The binder covered a largely helical surface of the nucleoid-associated protein YbaB. Leucines, an isoleucine, a tryptophan and methionines formed a long hydrophobic strip there, with polar and acidic side chains among them. Every structure and outcome described here was computed rather than measured, with binding assessed from models of the complex.

Target sequence: MTFPALDRIEALARNLDGWQRELGARMAELEQSSAEGVSDSGLVTVTAAADGKILSTEINARAMRFDSYTLAEEFTAAANRAQEAAAARVREIVGEVMGNTPAADRPSDDGYGHDRY

Starting minibinder, 86 residues: SKESFKFTLGGKEFSLSAENLEEIMKQIAELILSASIEELKKAIKDLKKAKKELENYKDSPYYKYIKKAINFIIWMAKLMLKLKSS

Here is the predicted structure of the unmutated complex.
């Protein structure tokens, strides 16, 4: 009934080197990533970097018909959505790296073809 | 019991054991991914202190694995700090 903790911790230790290598290789992708957020009207679009910095805002000319309070709410919604999407992209990349089951070697006694996952 | 190693990170106490190391590392990774620059700097300081305290546990059969896990978390925190400080 006992969980074999030592085997798991040894497998984890092997995975750490692979995760570090893979995250390092994807660092350029993380640094270059950005995401857009669009307001409910569709007239305000914000782009945010992975670190949450606002890179750009595009306001359609039709949005200038909003009063200033409504336009501010449109920007706030678009900015929040952009930042959330950028953060979600970072989490997705890290999850892809760390969520992979390492196929590393489980010693397979069998030889063959079933461990394709 | 002598099979767990306790340390503080971000104001929260963690207790590492062979049975929970993977789960605790995943929890810490989530904290690192959502941390601010200031929280990352504090986490790195706390983890380096935990690493020094781990030297009191060299006789544990789990010592080398816990040390490697702490080193990985420090590395990951530095990576996130670099990303956020661009």
């Amino acid at each position: 009934m006992t969980f074999p903790a030592l085997d798991r911790i040894e497998a984890l230790a092997r995975n750490l080197d692979g995760w570090q290598r893979e995250l390092g290789a994807r660092m350029a992708e993380l640094e270059q990533s950005s995401a857009e957020g669009v307001s409910d009207s569709g007239l305000v679009t914000v782009t945010a970097a992975a670190d949450g910095k606002i890179l750009s805002t595009e306001i359609n000319a039709r949005a200038m018909r909003f009063d200033s309070y409504t336009l501010a709410e449109e920007f706030t919604a678009a900015a929040n959505r952009a930042q959330e999407a950028a953060a979600a992209r970072v989490r997705e990349i890290v999850g892809e790296v760390m969520g992979n089951t390492p196929a590393a070697d489980r010693p397979s006694d069998d030889g063959y073809g079933h461990d394709r996952y | 019991s002598k099979e767990s190693f306790k340390f503080t990170l971000g104001g929260k106490e963690f207790s590492l054991s062979a049975e929970n190391l993977e789960e605790i590392m995943k929890q810490i990774a989530e904290l690192i991914l959502s941390a601010s620059i200031e929280e990352l700097k504090k986490a790195i300081k706390d983890l380096k202190k935990a690493k020094k305290e781990l030297e009191n546990y060299k006789d544990s059969p789990y010592y080398k694995y816990i040390k490697k896990a702490i080193n990985f978390i420090i590395w990951m925190a530095k990576l996130m700090l670099k990303l956020k400080s661009s």

Binder helix 3 ran along the target from L6 to E31 and reached the loop residue A50. Binder helix 1 met target I9, L12 and L16, as well as V94 and M98.

## Mutant 1: F72L and W75A

Two aromatic residues in binder helix 3 were made smaller. F72 had rested against target L16, W19, Q20 and M98, and W75 against Q20, L23 and G24. If both edits were made, the binder was predicted to bind far worse. No reliable pose emerged, so new contacts could not be assigned. The loss of broad hydrophobic surfaces was the likely cause, though neither edit could be blamed alone.

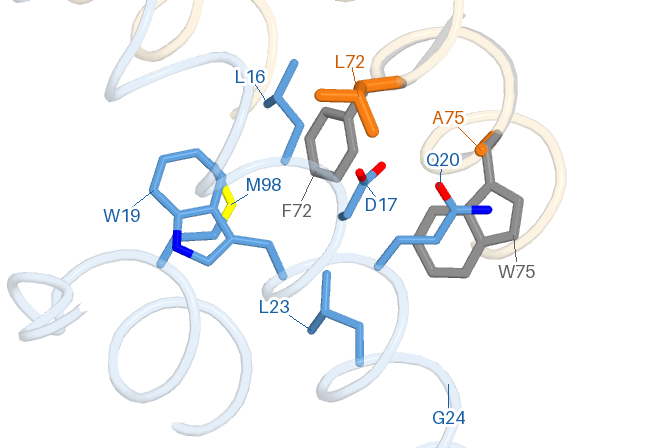
F72L and W75A laid onto the earlier pose near target L16, W19, Q20, L23 and M98, with old side chains gray, new ones orange and target residues blue. Here and below, any dashes link polar atoms that lie close in one sampled model; some don't hold up in repeat predictions, and the text doesn't count them.

## Mutant 2: E30D

Binder E30, in helix 1, had no lasting contact with the target. Applied to the best design so far, still the starting one, E30D was computed to be binding-neutral. The aspartate also stayed clear of the target, so keeping the charge on a shorter chain probably changed little.

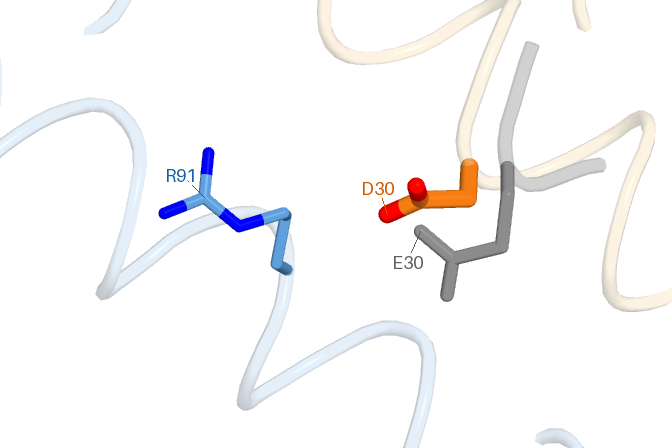
Binder E30D beside target R91.

## Mutant 3: A18M and L83S

Binder A18, in a loop, had grazed target A5 and I9, while L83 in helix 3 had leaned on target L30, E31 and A50. With both edits present, the binder's hold was expected to loosen. M18 met target I9, and S83 hydrogen-bonded to target E31 but gave up the leucine's packing. That loss may have outweighed the gains, although the edits came together and other contacts shifted too.

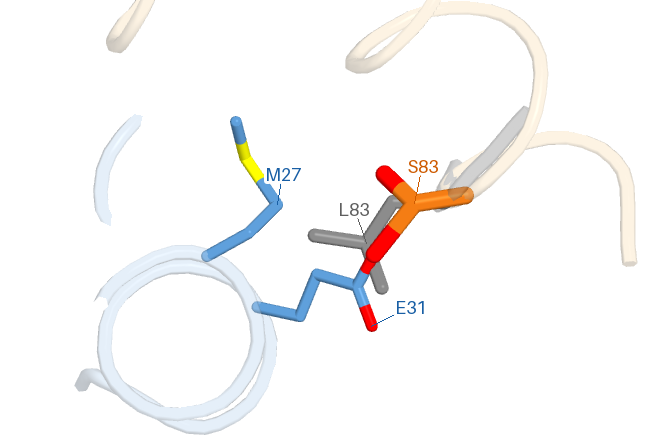
L83S near target M27 and E31, with the old binder laid onto the new pose.

## Mutant 4: W75Q

Binder W75 had lain across target Q20, L23 and G24. Were W75Q adopted, the target was predicted to be held more weakly. The glutamine touched target L23 and hydrogen-bonded to the backbone of Q20, but left G24. A glycine exposes a flat patch of helix, which a ring probably covered better than a flexible polar chain.

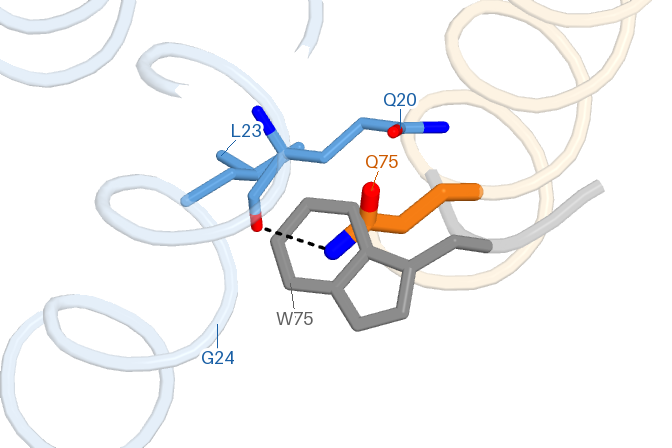
W75Q with target Q20, L23 and G24.

## Mutant 5: M25F

Binder M25, in helix 1, had touched target L16. Given M25F, the model expected essentially unaltered binding. The phenylalanine reached target L12, L16, W19 and M98, but binder L21 and E22 both lost target L12. The larger ring seemed to gain contact at its neighbours' expense.

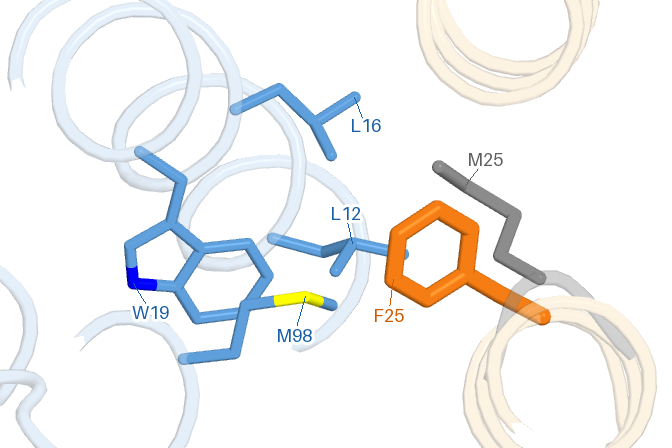
M25F among target L12, L16, W19 and M98.

## Mutant 6: E22W and W75Y

Binder E22, in helix 1, had rested on target L12, and W75 on target Q20, L23 and G24. If both edits were made, the binder was predicted to bind about equally well. W22 kept target L12 and added W19, while Y75 lay against target Q20 and hydrogen-bonded to the backbone of G24. Tyrosine may have been an adequate aromatic substitute, or a gain at one position may have masked a loss at the other.

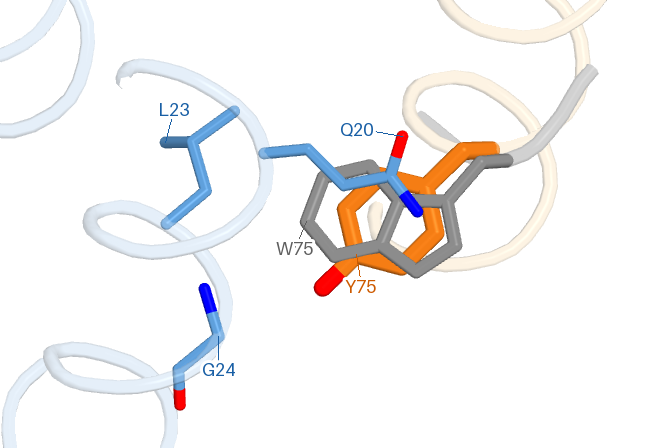
W75Y with target Q20, L23 and G24.

## Mutant 7: K26H and M80I

Neither K26 in binder helix 1 nor M80 in helix 3 had consistently touched the target. Applied to the best design so far, the pair favored binding in the model, and both edits were carried forward. H26 settled against target W19 and M98, whereas I80 stayed out of contact. A histidine ring suits aromatic and sulfur-containing neighbours, which made K26H the likelier contributor, but it was never tested alone.

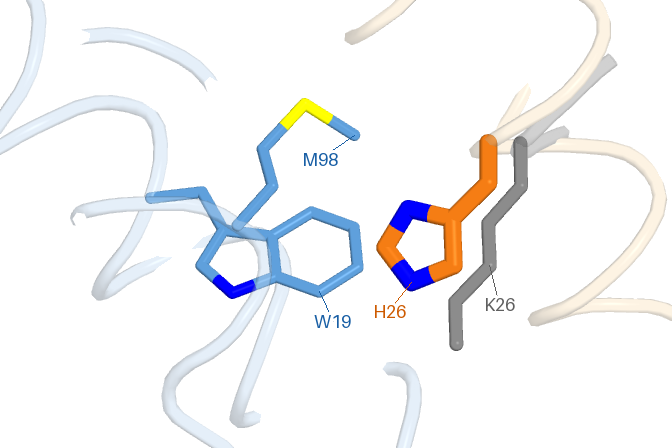
K26H beside target W19 and M98.

## Mutant 8: W75K and L83V

In the updated binder, W75 had covered target Q20, L23 and G24, and L83 had met target L30, E31, A50 and V90. Provided both edits were present, the predicted hold loosened. K75 retained only target Q20, and V83 only L30 and E31. Binder K82 also lost target M27. Reduced hydrophobic coverage at either or both positions plausibly explained the decline.

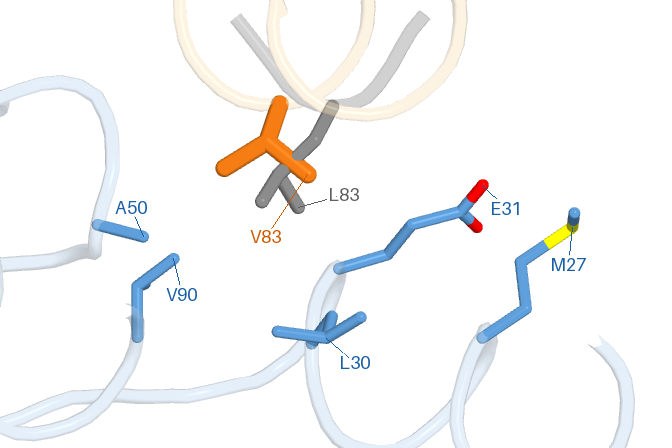
L83V among target M27, L30, E31, A50 and V90.

## Mutant 9: M25E and L83M

Binder M25 by now only brushed target L16, W19 and M98, while L83 sat among target L30, E31, A50 and V90. Were these edits adopted, the target was expected to be held far more weakly. E25 lay against target W19, M83 kept only target A50, and binder L21 lost target I9. A carboxylate in hydrophobic surroundings probably paid a price for shedding water, but that could not be separated from the lost packing at position 83.

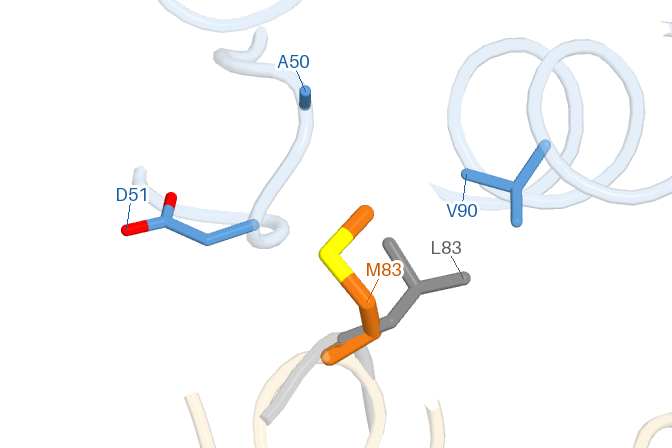
L83M near target A50, D51 and V90, with the old binder laid onto the new pose.

## Mutant 10: L83V

This edit alone shortened binder L83, which had bridged target L30, E31, A50 and V90. Given L83V, the model expected diminished binding. The valine merely skimmed target E31 and A50. One carbon shorter and branched nearer the backbone, it apparently lacked the reach to fill the site in this design.

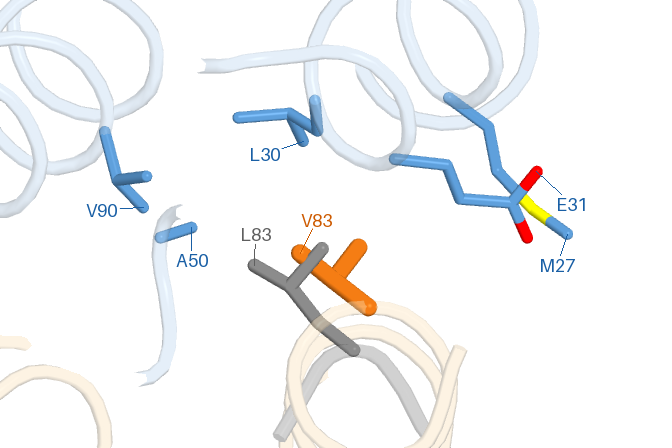
L83V with target M27, L30, E31, A50 and V90.

## Mutant 11: E22N and P61V

Binder E22 had leaned on target L12, and the loop residue P61 had grazed target L6. If both edits were made, the binder was predicted to bind about as well as before. N22 kept target L12, V61 made no persistent contact, and binder M76 picked up target V94. Neither the charge nor the proline appeared essential.

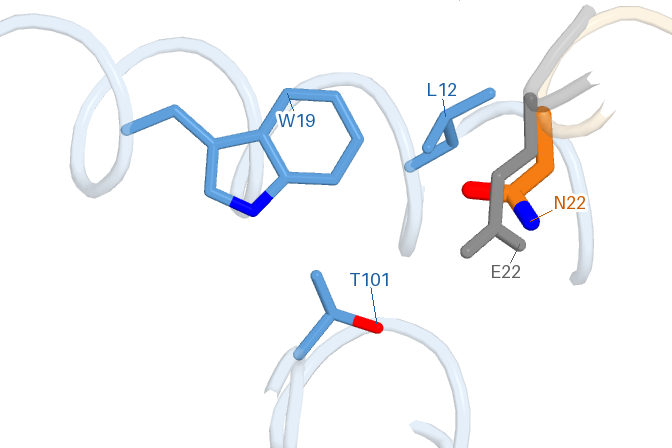
E22N near target L12, W19 and T101.

## Mutant 12: M25V

Binder M25 had made only glancing contact with target L16, W19 and M98. Applied to the best design so far, M25V favored predicted binding and was carried forward with K26H and M80I.

The valine touched the same residues just as lightly, so its own contacts did not explain the result. Elsewhere, binder K68 gained target L16, F72 gained target M98 and M76 gained target V94, while Y62 lost target L6. A compact nonpolar residue on helix 1 may have let helix 3 seat more closely.

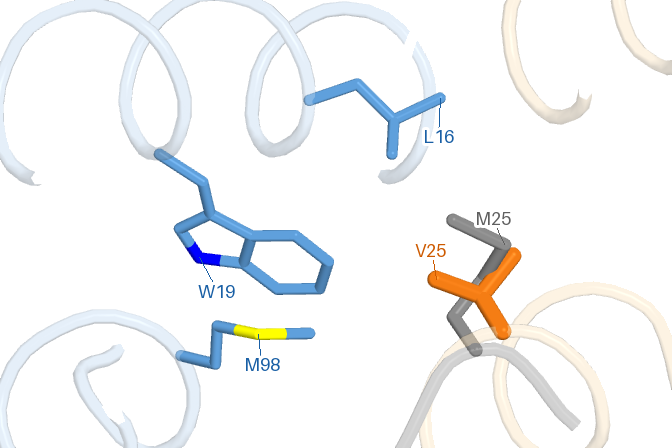
M25V with target L16, W19 and M98.

## Mutant 13: E30D and E38K

Binder E30 in helix 1 and E38 in helix 2 had no stable partners on the target. Provided both edits were present, the hold was expected to stay about the same. Neither new residue engaged the target, which probably explained why even a charge reversal was tolerated.

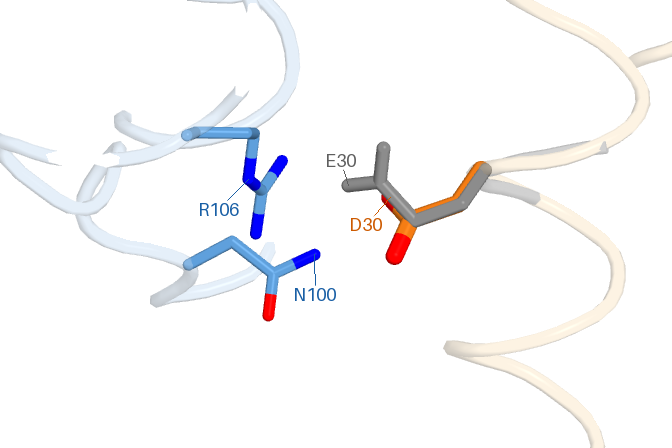
E30D near target N100 and R106, with the old binder laid onto the new pose.

## Mutant 14: S36T and L83V

Binder S36, in a loop, had no regular target contact, while L83 had nestled against target L30, E31, A50 and V90. Were both edits adopted, the target was predicted to be held about equally tightly. T36 stayed out of contact, and V83 kept only target L30. The contacts did not explain why valine was tolerated here but not in mutant 10. Either S36T or the inherited M25V might have softened its cost.

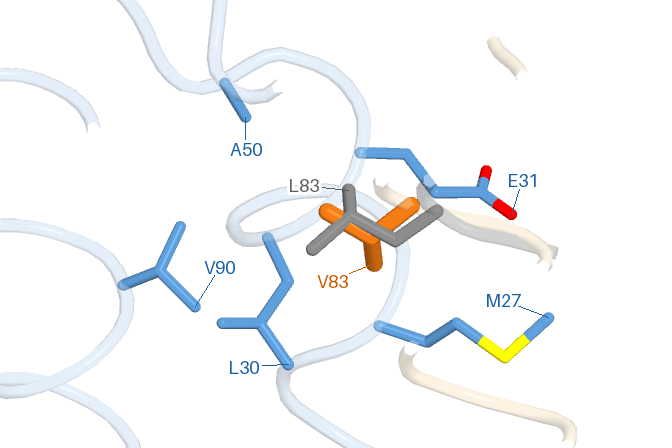
L83V beside target M27, L30, E31, A50 and V90.

## Mutant 15: A18I and W75Q

Binder A18 had lightly touched target I9, and W75 had spanned target Q20, L23 and G24. Given these edits, the model expected diminished binding. I18 pressed against target I9, while Q75 held only target Q20, through packing and a backbone hydrogen bond. Binder M76 and L79 reached target L23, but H26 lost its hydrogen bond to the backbone of target M98. In light of mutant 4, removing the tryptophan was the likely cause.

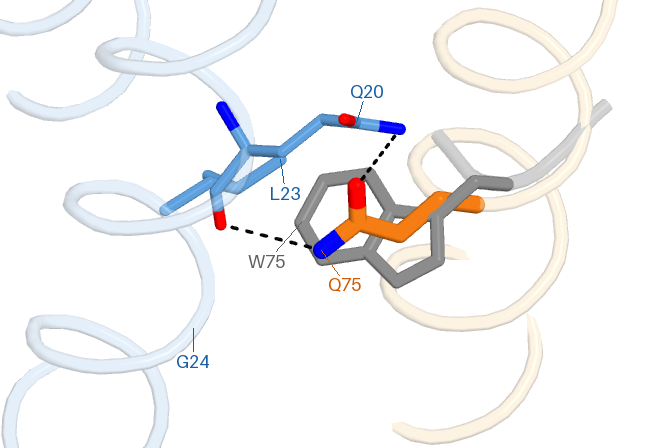
W75Q beside target Q20, L23 and G24.

## Mutant 16: L21W

Binder L21, in helix 1, had rested on target I9 and L12. If L21W was made, the binder was predicted to bind worse. The tryptophan touched the same residues, and binder Y62 regained target L6, so the contacts offered no clear explanation. The bulky ring may have fitted less comfortably than leucine.

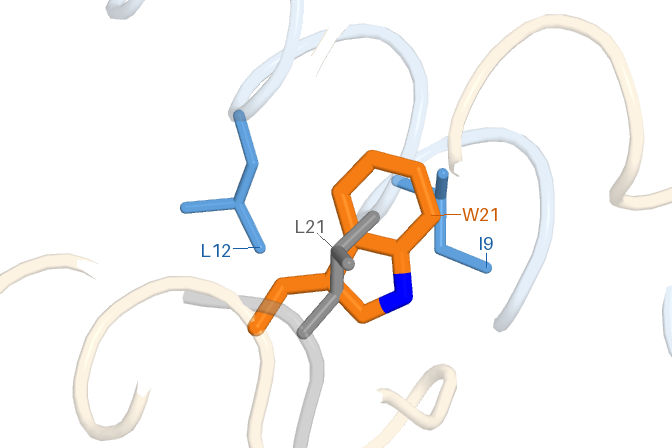
L21W with target I9 and L12.

## The final design and what the target favored

The best design overall was mutant 12, which carried M25V, K26H and M80I. It was predicted to bind far better than the start, with a confidently modelled interface.

Final sequence: SKESFKFTLGGKEFSLSAENLEEIVHQIAELILSASIEELKKAIKDLKKAKKELENYKDSPYYKYIKKAINFIIWMAKLILKLKSS

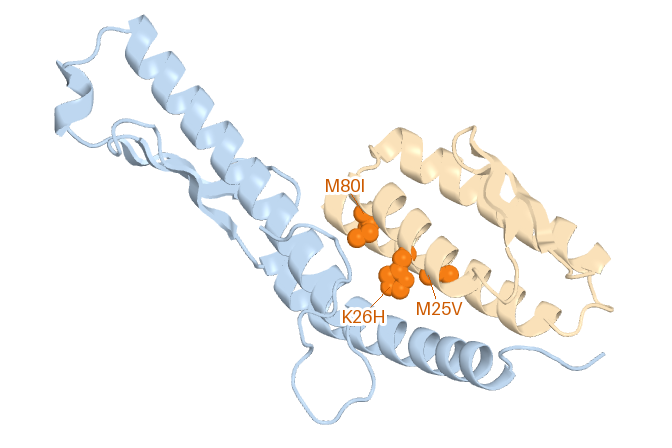
The final complex, with the target pale blue, the binder pale orange and the side chains changed by M25V, K26H and M80I as orange spheres.

The predictions favored continuous hydrophobic coverage by binder helix 3. F72 covered target L16, W19, Q20 and M98, though it was never edited alone. Position 75 suited an aromatic ring over target Q20, L23 and G24, and leucine was the most dependable choice at 83, against target L30, E31, A50 and V90. Binder Y65, M76 and L79 extended the packing, while K68 and K82 formed salt bridges with target D17 and E31, all untested by edits.

On binder helix 1, the predictions favored leucine at 21, a compact nonpolar valine at 25, and histidine at 26 against target W19 and M98, the last introduced together with I80. Binder positions 22, 30, 38 and 61 tolerated the edits tried. The models argued against tryptophan at 21, flexible polar chains at 75, and shrinking 72 and 75 together. On the less certain evidence of paired edits, they also disfavored a negative charge at 25 and serine or methionine at 83.